Nanobody design against RprY

The target is the transcriptional regulatory protein RprY from Bacteroidota: MKSLSKLSPKENELLRLLALHENDLMPRDLALNKIWKDDNYFTSRSMDVYIAKLRKYLKDDERVEIVNIHGEGFRLITNREDEYI

The starting nanobody, numbered sequentially along its chain like the target, is: QVQLVESGGGSVQPGGSLRLSCVVSGYTDDIFAYGWFRQVPGKGLEWVSGIDKEDGSTYYADSVKGRFTISQDNAKNTVYLQMNSLKPEDTAMYYCAAGDYDEDDGEEKIYWGKGTQVTVSS

The two are predicted to dock like this:
């Protein structure tokens, strides 16, 4: 996780918004209006590019996954509950 | 740099068909999607249809769904809009557009053609 190697500003904002909705729906229109400042055809396609890049950065961390919720948005799923002493 | 040139516009009676073409030239490696837009004088720009360059997924505004078909031929760097069952309300200037993503700075750029006129008159 730690090569927070240089996420671009939009990648960073998108990951933060996903994390704020952890294990819940992040609506597509919310993310577009908050981060892209406009909800239109090209900003929607651009967000999918950013989601693909975030998935690539996260693919080696089995504790997290970004899933698509059928045309409504995305959800960051985390598996952190097994941390026992 | 990306350039787009539309063709295939013209006049047609209601119920008719037209096929618009958009030839894309320049550096196309970072294009992620194409779209068709239209503008009626005195109104804003309206999105009509789009296609993802990589996986070919297609998208349509509700007003054209079932009547218009977007496609691409990447070997010819050309995007098409087949317009069937045309109505007077489809009369507009039609623009081809390409979304370009700069991987390093994360900025989207939209390249636009000059447009081609479509007129549907009874």
């Amino acid at each position: 996780m730690k090569s927070l190697s240089k996420l671009s500003p939009k990648e960073n904002e998108l990951l933060r918004l996903l994390a704020l909705h952890e294990n819940d729906l992040m609506p597509r229109d919310l993310a577009l209006n908050k981060i892209w400042k406009d909800d239109n055809y090209f900003t929607s396609r651009s967000m999918d590019v950013y989601i693909a890049k975030l998935r690539k950065y996260l693919k080696d961390d089995e504790r997290v996954e970004i899933v698509n919720i059928h045309g409504e948005g995305f959800r960051l799923i985390t598996n952190r509950e097994d941390e026992y002493i | 740099q990306v350039q787009l040139v539309e063709s295939g516009g013209g006049s047609v009676q209601p119920g008719g068909s037209l096929r618009l073409s958009c030839v894309v030239s320049g550096y196309t490696d970072d294009i992620f999607a194409y779209g068709w837009f239209r503008q009626v004088p005195g109104k804003g720009l309206e999105w009509v249809s789009g296609i993802d360059k990589e996986d070919g997924s297609t998208y349509y505004a509700d007003s054209v769904k079932g009547r218009f078909t977007i496609s691409q031929d990447n070997a010819k760097n050309t995007v098409y809009l087949q317009m069937n069952s045309l109505k007077p309300e489809d009369t507009a200037m039609y623009y081809c557009a390409a979304g370009d993503y700069d991987e390093d700075d994360g900025e989207e750029k939209i390249y636009w053609g000059k447009g081609t006129q479509v007129t549907v008159s009874s």

All structures and binding changes here are computer predictions, with nothing measured in the lab.

1. We begin with S57N, in CDR2 of the nanobody, where the serine has no lasting contact with the target. The mutant ranks better and becomes the current lead. The asparagine makes no lasting contact either. Farther away, binder Y101 gains a hydrogen bond to target K53 and stops resting against target Y50, but the contacts offer no clear explanation for the gain.

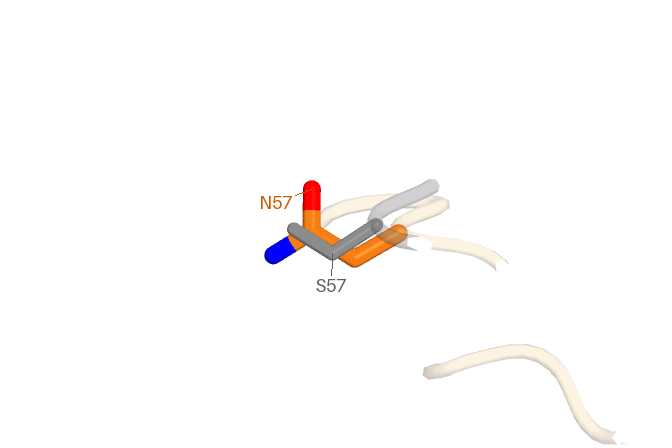
S57N in close-up, with the old side chain gray, the new one orange, and no target residue (blue in these views) near enough to be drawn. Dashes in these pictures mark polar contacts in a single prediction; a bond that most other predictions lack is treated as absent in the text.

2. Next is Y101I, in CDR3. The tyrosine lies against target K53 and hydrogen-bonds to it. Predicted affinity rises sharply, and we carry this replacement forward. The isoleucine gives up K53 and settles against S46, V49 and Y50 on the target helix. A compact, branched hydrocarbon probably fits this largely nonpolar patch better than a long ring with a polar tip.

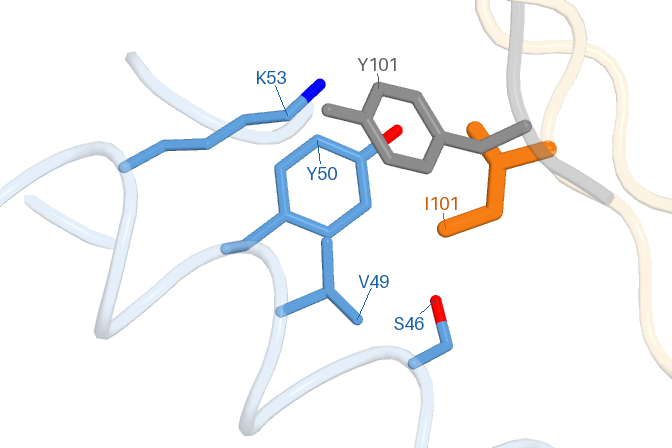
Y101I with target S46, V49, Y50 and K53.

3. A33G removes a methyl group from CDR1, where the alanine sits against target R45. This mutant ranks far worse. The pose shifts, and the glycine only grazes target Y41 and F42. Binder F32 leaves target S46 and V49 and picks up Y41, while binder Y34 loses its backbone hydrogen bond to Y41. The methyl may act as a small spacer that seats the loop, and glycine's flexibility could add to the cost.

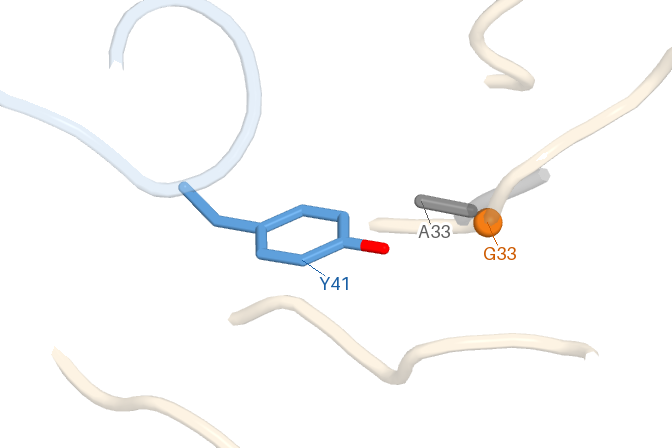
A33G with target Y41, the old binder overlaid on the new pose.

4. With A98V we enlarge a residue at the base of CDR3 that just brushes target F42. Predicted affinity falls. The valine gets no better hold on F42, although new contacts appear elsewhere, including a salt bridge from binder E107 to target K10. The contacts do not account for the loss, though a branched side chain might crowd the base of the loop.

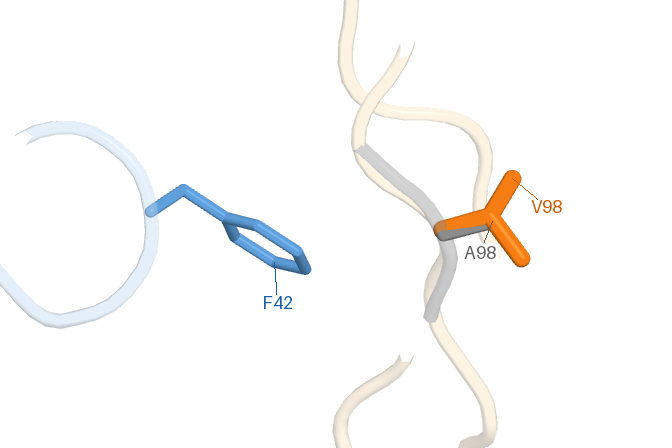
A98V beside target F42.

5. Y59H changes a CDR2 tyrosine that leans on target R45 and forms a hydrogen bond with it. The result ranks worse than the current lead. Histidine touches both Y41 and R45 on the target, but the hydrogen bond is gone. In this setting, the shorter ring may be a poorer partner for the arginine.

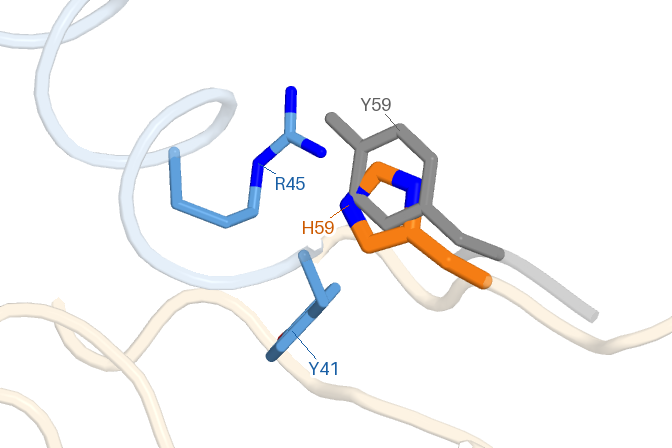
Y59H with target Y41 and R45.

6. Now we take F32L+G35R+E108H+I110T. In CDR1, F32 covers target F42, R45, S46 and V49, and G35 lies at the margin of Y41 and F42. In CDR3, E108 forms a salt bridge with target K10 and hydrogen bonds with W36 and S46, while I110 rests on F42. Predicted affinity drops steeply, and the mutant cannot be placed reliably on the target. Reducing the nonpolar cover of F42 while introducing a bulky charge nearby is a plausible cause, but we cannot single out one replacement.

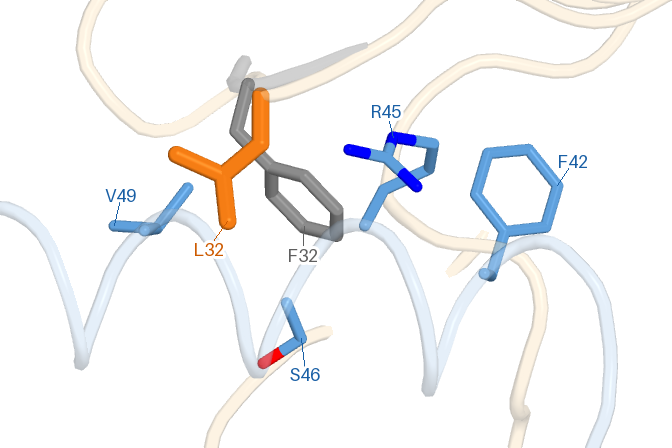
F32L with target F42, R45, S46 and V49, the mutant overlaid on the earlier design's pose.

7. I51R+Y59W+A97V+E108I spans CDR2 and CDR3. The backbone of I51 hydrogen-bonds to target Y41, Y59 bonds with and leans on R45, A97 touches F42, and E108 has its polar links to K10, W36 and S46. The combination ranks far worse. Binder R51 keeps the backbone bond and V97 stays against F42, but W59 touches R45 without a hydrogen bond. Binder I108 trades the polar links for nonpolar contact with target F42, T43 and S46. The lost bonds may matter, though their share of the damage is unknown.

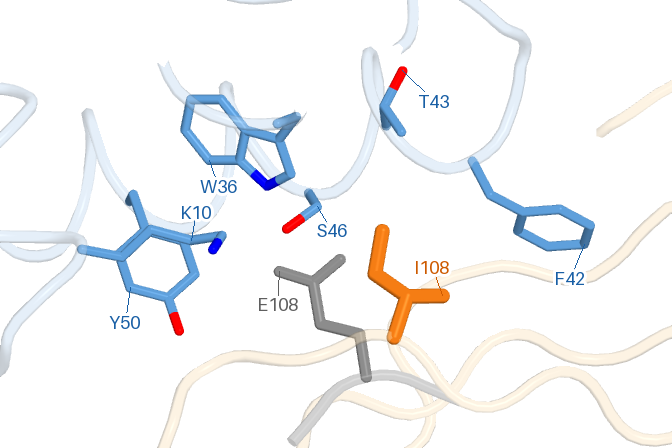
E108I with target K10, W36, F42, T43, S46 and Y50.

8. Y59E puts a negative charge in place of the tyrosine that touches and hydrogen-bonds to target R45. Here predicted affinity goes down. The glutamate does form a salt bridge with R45, and it contacts target Y41. However, binder D52 loses its own salt bridge to R45, and binder Y34 loses its backbone bond to Y41. The two acids seem to compete for one arginine, so the new bridge merely displaces an existing one.

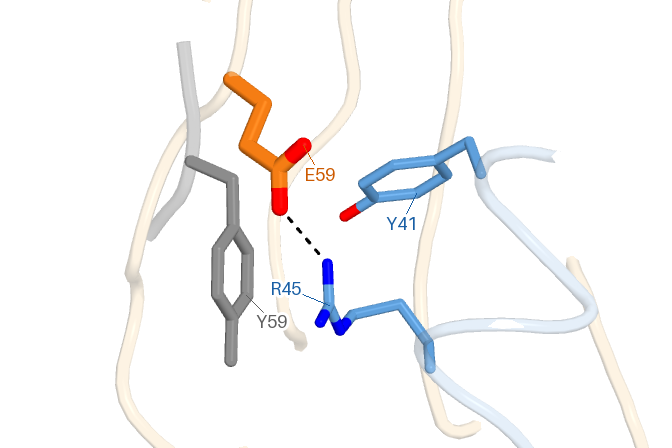
Y59E with target Y41 and R45.

9. Consider G50T+Y59S+G99S+I101R. G50 in CDR2 skims target Y41, and G99 in CDR3 skims F42. Y59 engages target R45, and I101 fills the patch at S46, V49 and Y50. This mutant ranks far below the current lead, with no dependable binding pose. An arginine at 101 would bring positive charge to a nonpolar patch near target K53, and there may be little room where the glycines were. Either could contribute, as could the loss of the tyrosine.

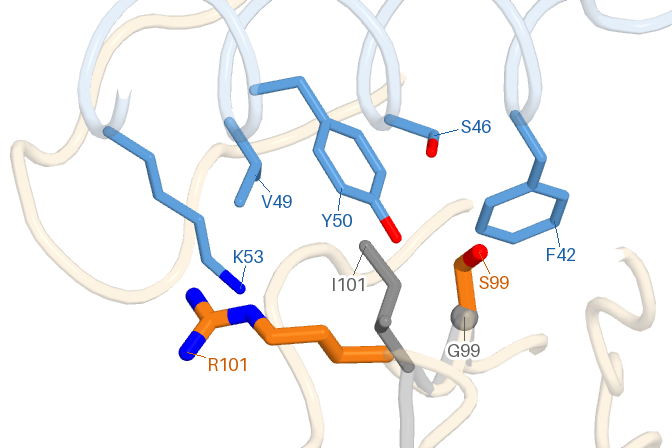
I101R and G99S with target F42, S46, V49, Y50 and K53, the mutant overlaid on the earlier design's pose.

10. In F32Y+A97K+E103D+D105T, the first two replacements affect contact residues: F32 lies across target F42, R45, S46 and V49, and A97 touches F42. E103 and D105, in CDR3, have no persistent partner in the current lead. Predicted affinity rises, and the whole set is carried forward. Y32 and K97 preserve the old contacts, T105 comes lightly against target S8, and D103 holds target K53 through a salt bridge and a backbone hydrogen bond. Binder D52 gains hydrogen bonds to target Y41, which binder A33 now touches too, while binder Y34 loses its bond to Y41 and Y59 lets go of R45. The new polar links are a reasonable explanation, but no single replacement can be credited.

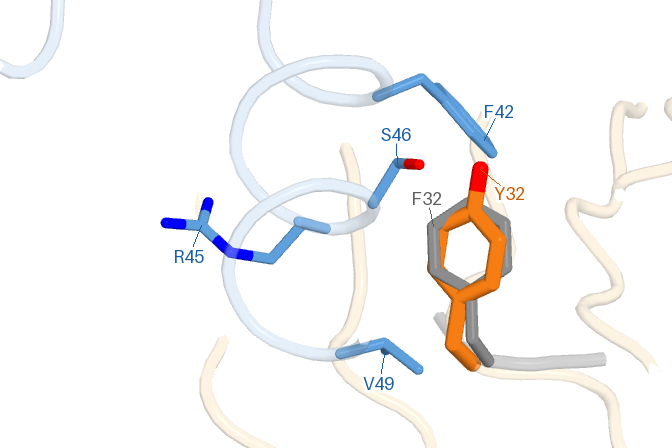
F32Y with target F42, R45, S46 and V49.

11. Y32M swaps the CDR1 ring that spans target F42, R45, S46 and V49 for a flexible chain. We see a large fall in predicted affinity, and the position of the nanobody on the target becomes uncertain. Methionine is nonpolar, so that property alone is evidently not enough. The broad, rigid face shared by phenylalanine and tyrosine probably supports this part of the interface.

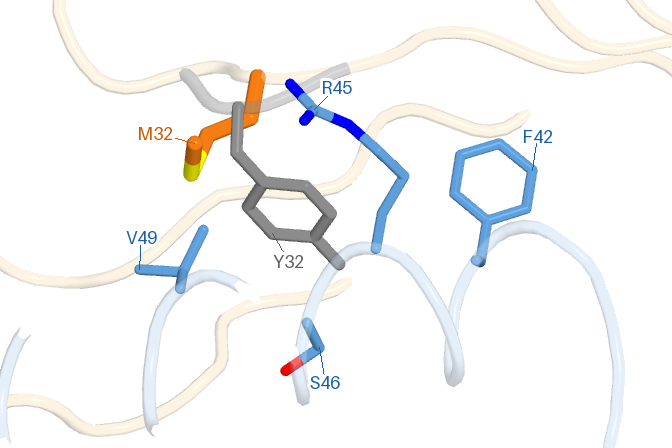
Y32M with target F42, R45, S46 and V49.

12. G106Y adds a ring in CDR3, at a glycine whose backbone hydrogen-bonds to target Y50. It ranks much worse. The bond to Y50 survives and the tyrosine reaches target E11 and K53, but binder D103 loses its backbone bond to K53. The ring may intrude on that pairing, or the loop may need a shape that glycine adopts more easily. Extra contact surface does not necessarily help.

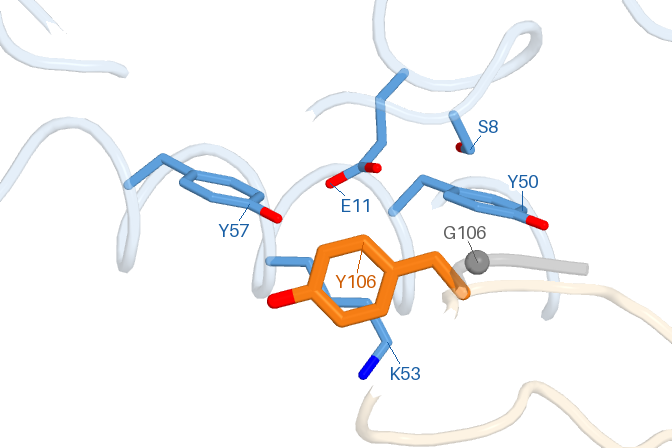
G106Y with target S8, E11, Y50, K53 and Y57.

13. Y32W+I51Q+I101T+D103W involves all three CDRs. Y32 covers the target helix from F42 to V49, the I51 backbone bonds to Y41, I101 meets S46, V49 and Y50, and D103 pairs with K53. Predicted affinity falls a long way, and no trustworthy pose emerges. Tryptophan may be too large at 32 and cannot form a salt bridge at 103, while threonine makes 101 smaller and more polar. These possibilities cannot be separated here.

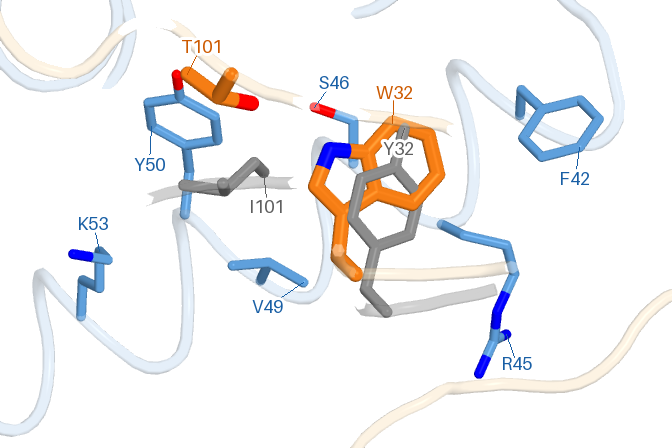
Y32W and I101T with target F42, R45, S46, V49, Y50 and K53.

14. D52E lengthens a CDR2 acid by one carbon. The aspartate forms a salt bridge with target R45 and hydrogen-bonds to Y41 through both backbone and side chain. The mutant ranks far worse. Glutamate keeps the salt bridge and lies along R45, but both bonds to Y41 disappear, and a regained backbone bond from binder Y34 to Y41 does not compensate. Since the charge is unchanged, aspartate's shorter reach is probably what lets it serve both target residues.

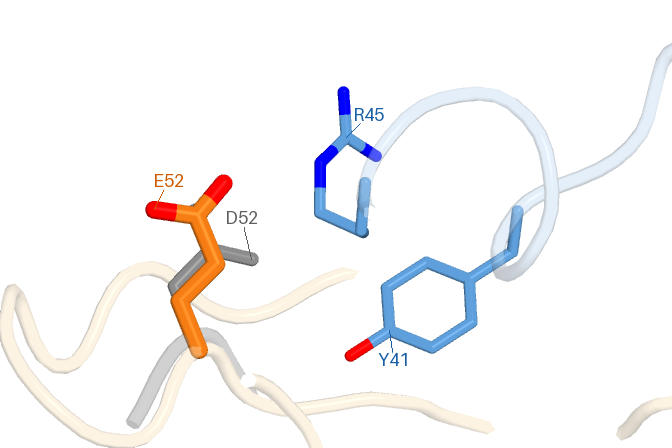
D52E with target Y41 and R45.

15. We turn to Y34E, at a CDR1 tyrosine that has only glancing contact with target Y41 and F42. Predicted affinity declines. The glutamate is just as peripheral, yet binder Y32 loses contact with target F42, and binder D52 loses its side-chain bond to Y41 while moving against R45. The tyrosine may support the surrounding loops in a way that a smaller, charged residue cannot.

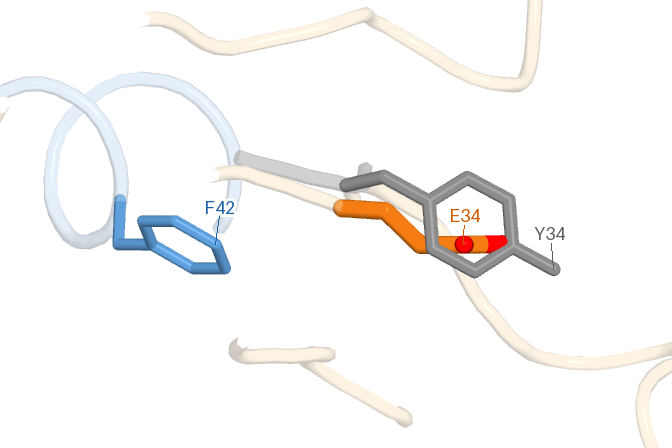
Y34E beside target F42.

16. In D52Y+Y59S+D103G+E107M, D52 starts out bonded to target Y41 and R45, and Y59 rests against Y41. In CDR3, D103 holds target K53 and E107 sits at the fringe of Y50. This set ranks worse. Y52 keeps the backbone bond to Y41 and lies against R45 and V49, S59 still touches Y41, G103 keeps the backbone bond to K53, and M107 only skirts S8, P9 and Y50. The salt bridges to R45 and K53 are both gone, which may explain the loss, although neither is tested alone.

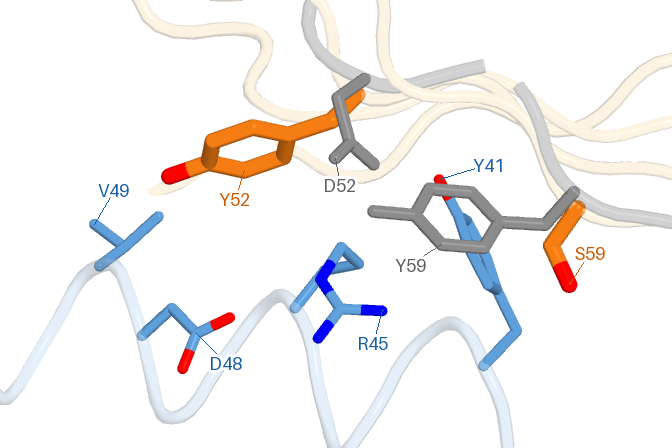
D52Y and Y59S with target Y41, R45, D48 and V49.

17. E108Q neutralizes a CDR3 glutamate that, in the current lead, hydrogen-bonds to target S46. Predicted affinity falls. Glutamine makes the same bond, so the contacts alone leave the result unexplained. The charge may strengthen that bond or attract target K10, with which E108 forms a salt bridge in earlier designs.

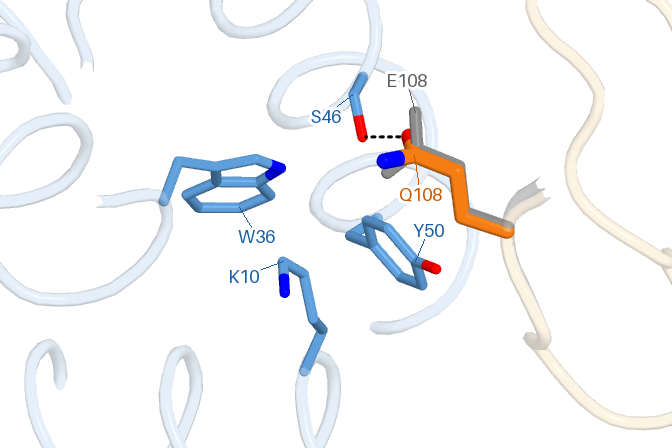
E108Q with target K10, W36, S46 and Y50.

The best design overall is mutant 10, which carries F32Y+S57N+A97K+Y101I+E103D+D105T. It ranks far better than the starting nanobody, and its interface is predicted with confidence.

Its sequence is: QVQLVESGGGSVQPGGSLRLSCVVSGYTDDIYAYGWFRQVPGKGLEWVSGIDKEDGNTYYADSVKGRFTISQDNAKNTVYLQMNSLKPEDTAMYYCKAGDIDDDTGEEKIYWGKGTQVTVSS

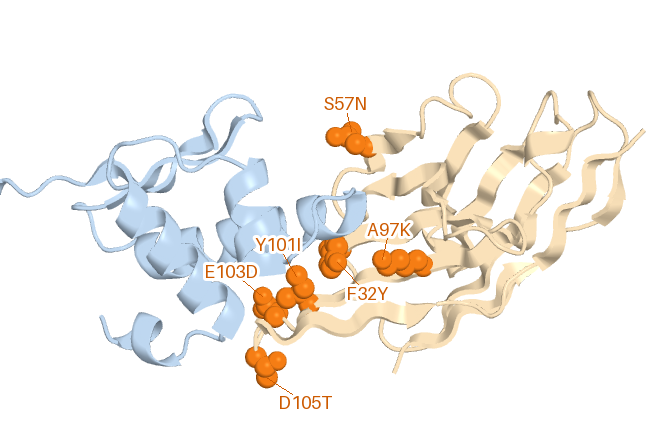
The whole final complex, with the target pale blue, the binder pale orange, and side chains that differ from the start as orange spheres.

So what does RprY want from a binder? The predictions favor close cover of the helical surface running from target Y41 to K53. Binder position 32 does best with a tyrosine or phenylalanine ring across target F42, R45, S46 and V49, with alanine beside it at 33. Position 101 favors a branched nonpolar side chain, isoleucine, against target S46, V49 and Y50. Binder F37 and K97 add to the cover of target F42, while binder W47 and Y59 flank target Y41 and the I51 backbone bonds to it.

Around this core, the predictions favor precisely placed acids. Aspartate at binder 52 links target Y41 and R45, and glutamate at 108 bonds to target S46. Aspartate at 103 pairs with target K53, though its benefit is seen only alongside other replacements. Glycine at binder 106 offers its backbone to target Y50.

The changes to avoid, on this computed evidence, are losing the ring at binder 32 or the methyl at 33, lengthening the acid at 52, and neutralizing the one at 108. Histidine or a competing acid at 59, an acid at 34, and added bulk at 98 or 106 also lower predicted affinity. A new contact is worth having mainly when the existing ones stay in place.